Q: How does a small helical binder grip a site where acidic side chains surround aromatic and other nonpolar ones? The target is a lipocalin-like domain-containing protein.

Target sequence: MEFTGTWHIYEMSNWDEEYFNMEVQAYIEIDEKGNGEFQFGLVFGSIDGDIVKDGNGNKLEFTWEGNDECDEASGSGWLKLEGENELEGKIKMHNGDSSTVLARRA

Starting minibinder: SEEERELERIAEELIREARGVPLRKMQRRAIERLRERGFTDPRLAKKAARYLLVKIRIAREREAAAAQ

This is the structural model for those sequences.
Amino acid sequence: MEFTGTWHIYEMSNWDEEYFNMEVQAYIEIDEKGNGEFQFGLVFGSIDGDIVKDGNGNKLEFTWEGNDECDEASGSGWLKLEGENELEGKIKMHNGDSSTVLARRA
Amino acid sequence: SEEERELERIAEELIREARGVPLRKMQRRAIERLRERGFTDPRLAKKAARYLLVKIRIAREREAAAAQ
């Protein structure tokens, strides 16, 4: 099972789709190295990831750097695969909000 | 309609409150304000919340442009 690809976010614990889909269809995009980007609402992040072992599966642990509107923003998070086409994770903003995230492969 | 007028009053309130506050924090405030003002139909509340967020964003973009 691979993190690589484009994932559409369909649920966040801290925001409804009225916010997280307001600018673009919210997404997480991951390359083969575990790097990538995400956007939900007006928050964009460039992902610097590291794939590590988590029990019998893999976990992508990451930091991110980007912007929230015109302000610089950064944070951390993680992703786990839920079968081939489902992604579970958390996006945390440094000294700010955090949210769980559910996504499905595009 | 009276509902539209109330929504505009709420929008004006939230635009003022949003100064210095990221839009991501304003969604919850918008939802709570709508609930307090009687917007309890889930479909109407969802549409109203999006409208309020868009109004706040437009106001912020206009303020940013004026500051250049």

A: It has to offer partners for the charges while covering the nonpolar surface. All structures and outcomes here are computed predictions, not measurements. Each variant edits the reference, meaning the best binder so far.

Q: Should Arg24Ile with Arg57Trp go into affinity maturation?

A: No; the pair is predicted to undermine binding. Arg24, on the binder's second helix, forms salt bridges with target Asp68 and Asp97; Arg57, on its third, pairs with target Glu23. Both charges disappear, though neither edit can be blamed alone.

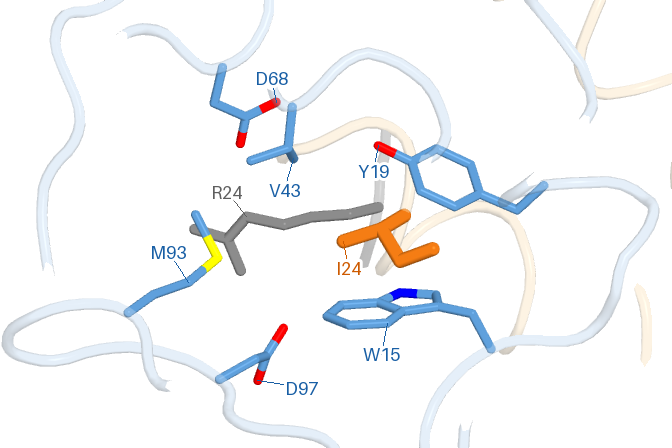
Arg24Ile overlaid near target Asp68 and Asp97, with the old side chain gray, the new orange and target residues blue. In every panel, a dashed line is a polar contact in that particular model; the text follows the consensus of the predictions, so the two can differ.

Q: Would Leu23Trp with Gln27Leu be a step backward?

A: Yes, modelled binding worsens. In the second helix, Leu23 nestles against target Tyr19, Met22 and Leu42, while Gln27 hydrogen-bonds to the target's Asp16 backbone. Tryptophan may crowd that patch, and leucine's side chain cannot hydrogen-bond.

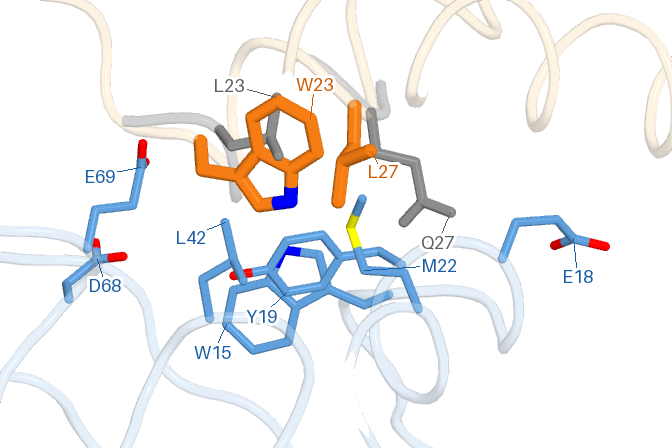
Leu23Trp and Gln27Leu overlaid near target Tyr19, Met22 and Leu42.

Q: Would Arg57Ile be preferred over the reference?

A: No, the reference is expected to bind better. Arg57 lies against target Met22 and Leu42 while pairing with Glu23, so a shorter, purely nonpolar replacement probably does only part of the job.

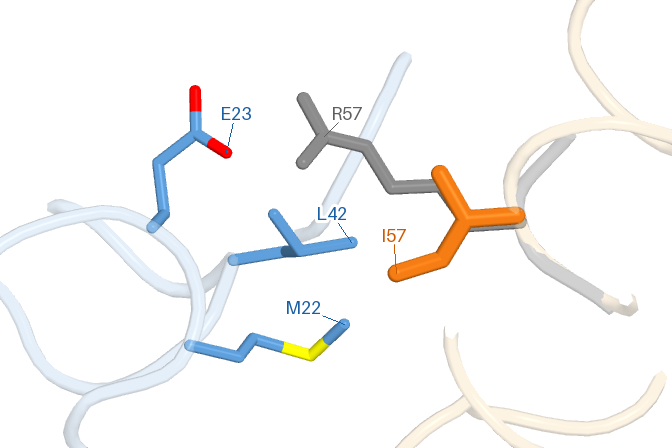
Arg57Ile overlaid near target Met22, Glu23 and Leu42.

Q: Is binding stronger or weaker with Arg24Val and Ile31Arg?

A: Weaker, by prediction. Binder Ile31 only grazes target Asp16, whereas Arg24 has its salt bridges and rests against target Trp15, Tyr19 and Met93. Losing that arginine seems the likelier cause.

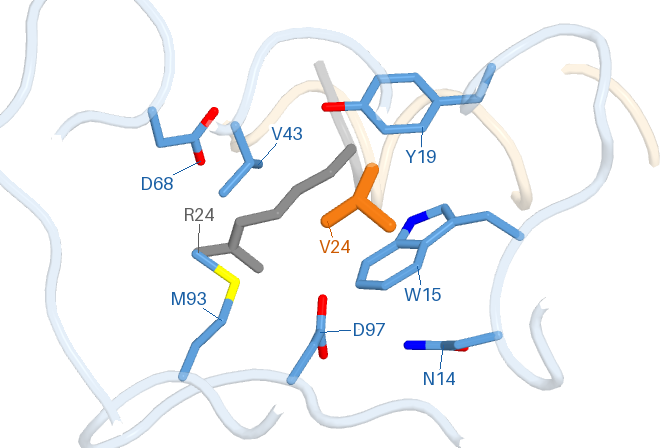
Arg24Val overlaid near target Trp15, Tyr19 and Met93.

Q: Does Arg50Ile weaken binding?

A: Yes, in the model. Arg50, on the third helix, leans on target Glu18. Isoleucine may suit that acidic neighbor poorly, but its own contacts are uncertain.

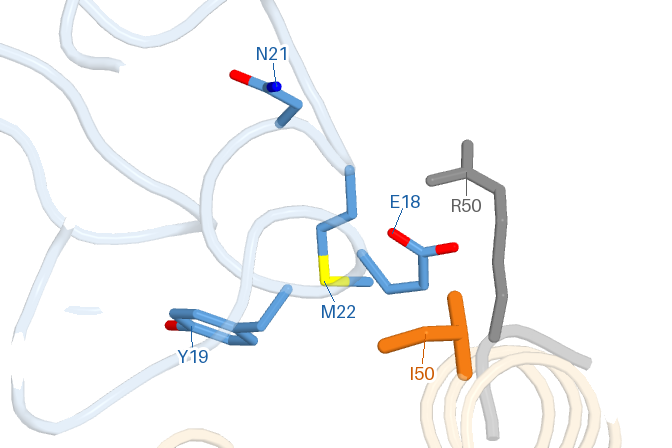
Arg50Ile with target Glu18 and Tyr19.

Q: What affinity change is expected for Ala49Leu?

A: An increase, making this the reference. Ala49, on the third helix, has no consistent target contact; leucine reaches target Glu18, plausibly covering its hydrocarbon stem. The gain comes despite binder Arg50 loosening from that glutamate and Gln27 losing its packing and backbone hydrogen bond with target Asp16.

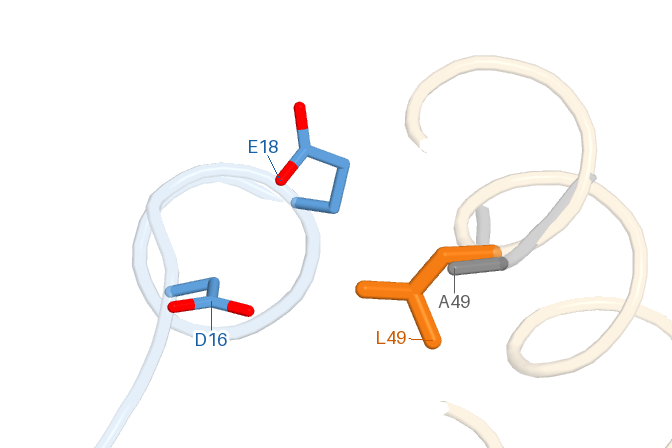
Ala49Leu with target Asp16 and Glu18.

Q: Should Gln27Glu be carried forward?

A: No; it is predicted to undermine binding severely. Gln27 now touches target Trp15 and Tyr19 and hydrogen-bonds to Asp16. Glutamate has a similar shape but lacks the donor group, and probably repels that aspartate.

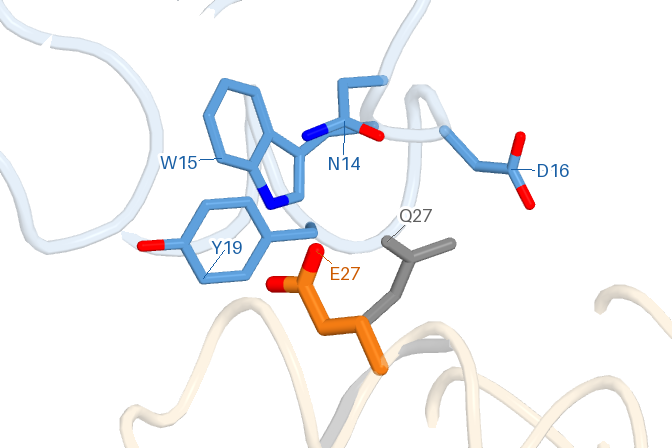
Gln27Glu overlaid near target Trp15, Asp16 and Tyr19.

Q: Would Lys25Met with Arg50Asn set the binder back?

A: No, it is a predicted step forward, and both edits join the reference. On the second helix, methionine gives up lysine's salt bridge and merely brushes target Asp97. Position 50 still skims target Glu18, while Gln27 regains its bond to the target's Asp16 backbone. These contacts do not clearly explain the gain.

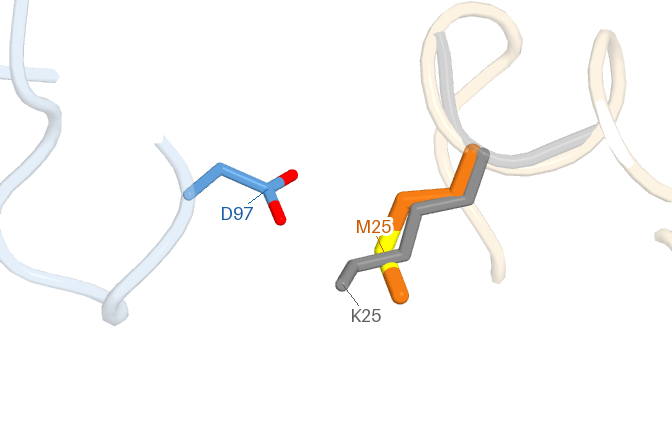
Lys25Met with target Asp97.

Q: Would reverting with Met25Lys beat the reference?

A: No, the reference binds far better in the model. Met25 hardly contacts target Asp97, and the restored lysine cannot be placed reliably, so the contacts leave this unexplained.

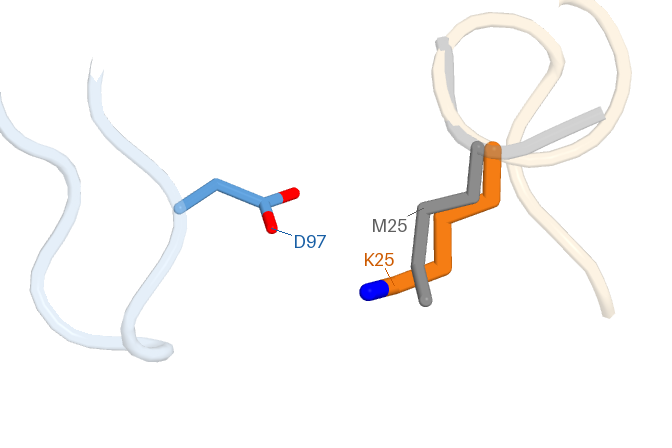
Met25Lys with target Asp97.

Q: Stronger or weaker for Leu53Ile?

A: Much weaker, as computed. Leu53, on the third helix, sits against target Glu18 and Tyr19. Isoleucine branches closer to the backbone, which may spoil the fit or strain the helix.

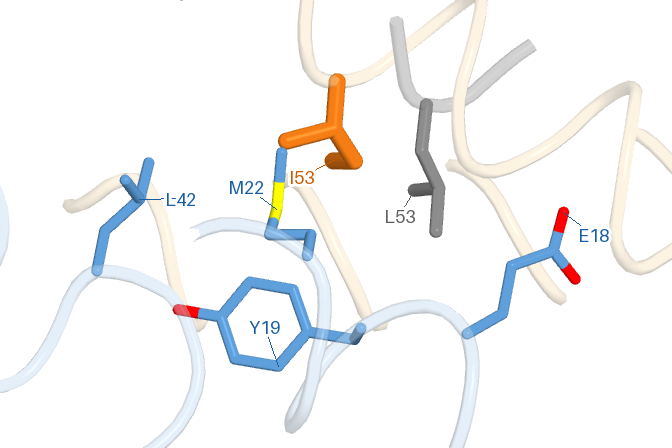
Leu53Ile with target Glu18 and Tyr19.

Q: Does Gln27Asp weaken binding?

A: Yes, the predicted loss is large. Gln27 fits against target Trp15, Asp16 and Tyr19, bonding to the Asp16 backbone. Aspartate is probably too short, and brings negative charge to an acidic surface.

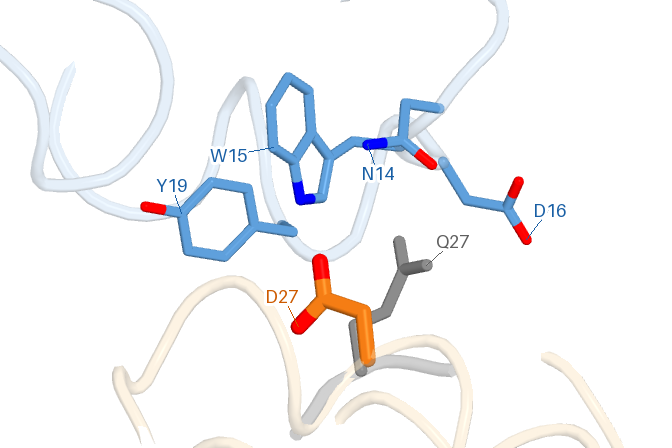
Gln27Asp overlaid near target Trp15, Asp16 and Tyr19.

Q: How is affinity expected to change with Leu23His and Arg60Lys?

A: A steep decrease is expected. Histidine puts polarity where Leu23 covers the target's nonpolar patch. On the third helix, Arg60 pairs with target Glu69; lysine keeps the charge but has less reach. Either edit could be responsible.

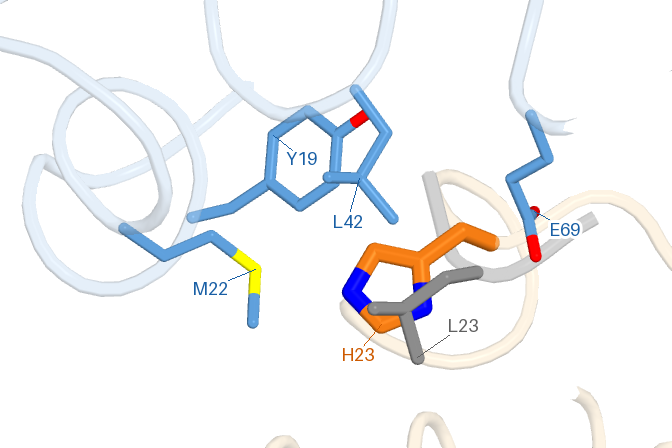
Leu23His overlaid near target Tyr19, Met22 and Leu42.

Q: Do Arg24Trp and Arg28Leu together belong in affinity maturation?

A: No; predicted binding suffers badly. Tryptophan cannot replace Arg24's salt bridges, and leucine cannot keep the hydrogen bond from Arg28, on the second helix, to target Asn14. Their separate costs are unknown.

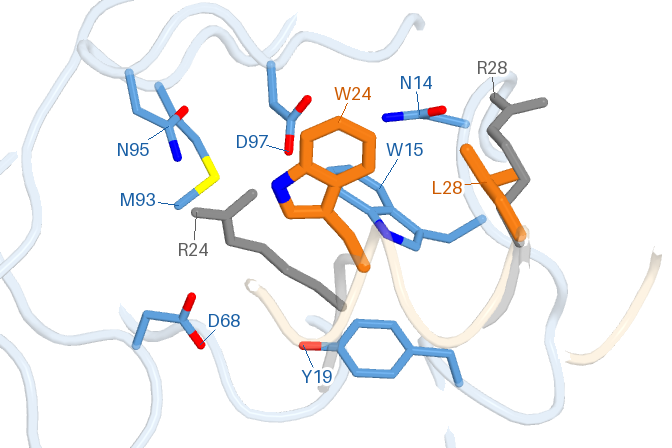
Arg24Trp and Arg28Leu overlaid near target Asn14, Asp68 and Asp97.

Q: Would Gln27Met with Lys46Arg be a step backward?

A: Yes, modelled binding worsens greatly. Methionine lacks the amide that bonds to target Asp16. Lys46, on the third helix, pairs with target Glu18, and arginine, though still positive, may fit differently.

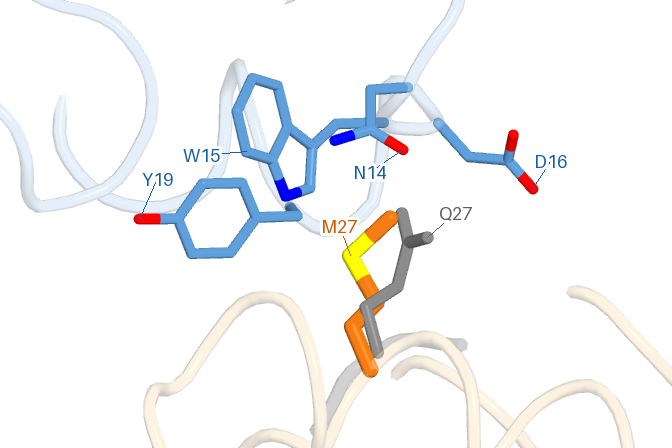
Gln27Met overlaid near target Trp15, Asp16 and Tyr19.

Q: Would Met25Lys with Arg28Pro be preferred over the reference?

A: Yes, it is predicted to bind better and becomes the reference. Lys25 recovers the salt bridge to target Asp97, and position 28 trades its hydrogen bond with target Asn14 for packing against Trp15. Binder Arg24 also settles against target Asp68, and Gln27 adds a hydrogen bond to target Asp16. Since Met25Lys alone fares badly, proline makes the difference here, perhaps because its ring suits an aromatic neighbor.

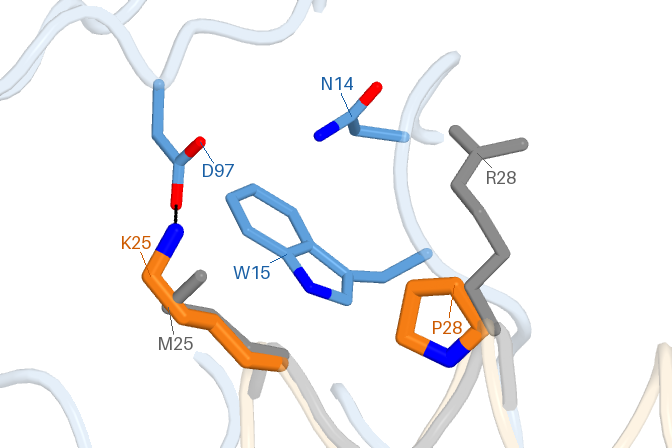
Met25Lys and Arg28Pro with target Asn14, Trp15 and Asp97.

Q: Which word fits Gln27Lys with Asn50Gln: stronger or weaker?

A: Weaker, by a wide predicted margin. Asn50 scarcely meets target Glu18, so suspicion falls on losing Gln27's hydrogen bonds to target Asp16. Opposite charge may be no substitute for amide geometry.

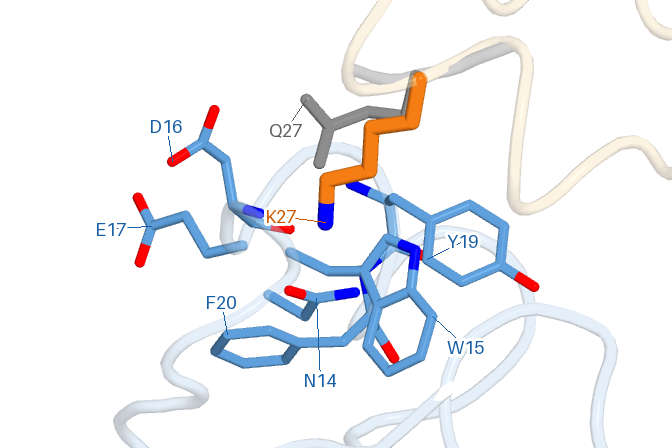
Gln27Lys overlaid near target Trp15, Asp16 and Tyr19.

Q: Does Arg24Lys with Gln27Asp weaken binding?

A: Yes, sharply, according to the prediction. Lysine lacks the broad, flat group with which Arg24 bridges target Asp68 and Asp97. However, Gln27Asp alone is already damaging in an earlier reference, so lysine's share is unclear.

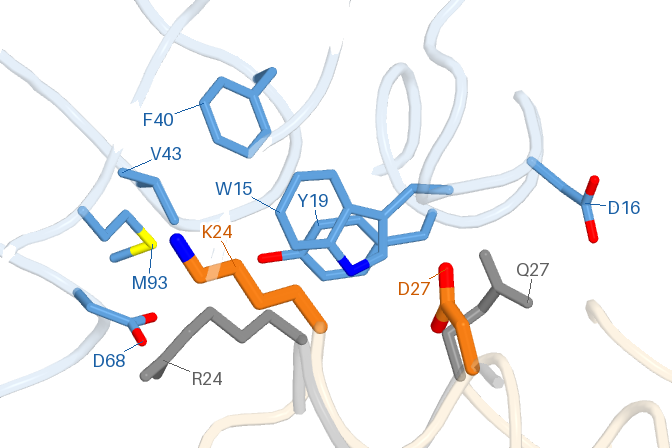
Arg24Lys and Gln27Asp overlaid near target Trp15, Asp16 and Asp68.

Q: Which design comes out best overall?

A: The one carrying Arg28Pro, Ala49Leu and Arg50Asn, with position 25 back to lysine. It is predicted to bind far better than the start, with a confidently modelled interface.

Its sequence: SEEERELERIAEELIREARGVPLRKMQPRAIERLRERGFTDPRLAKKALNYLLVKIRIAREREAAAAQ

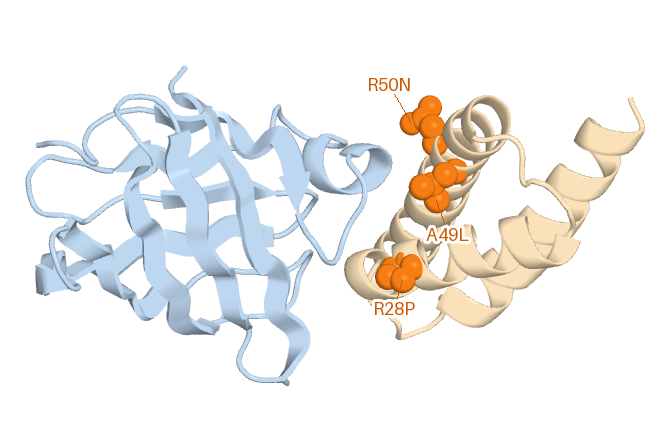
The whole final complex, target pale blue and binder pale orange, with side chains that differ from the start as orange spheres.

Q: What does this target want from a binder?

A: The predictions favor nonpolar packing surrounded by positive charge. Binder Leu23 and Leu53 cover the region around target Tyr19, Leu49 meets target Glu18, and Pro28 meets target Trp15. Binder Arg24 combines packing with salt bridges to target Asp68 and Asp97, and Gln27 offers a neutral amide to target Asp16. Around them, binder Lys25, Lys46, Arg57 and Arg60 pair with target acids, although the value of Lys25 depends on its neighbors.

The predictions disfavor acids at position 27, isoleucine at 50, 53 or 57, and every variant replacing Leu23 or Arg24, though those always include another edit. The losing variants lack trustworthy bound structures, so the reasons remain inferences. The pattern favors keeping the shape and hydrogen bonding of the central side chains while adding packing beside them.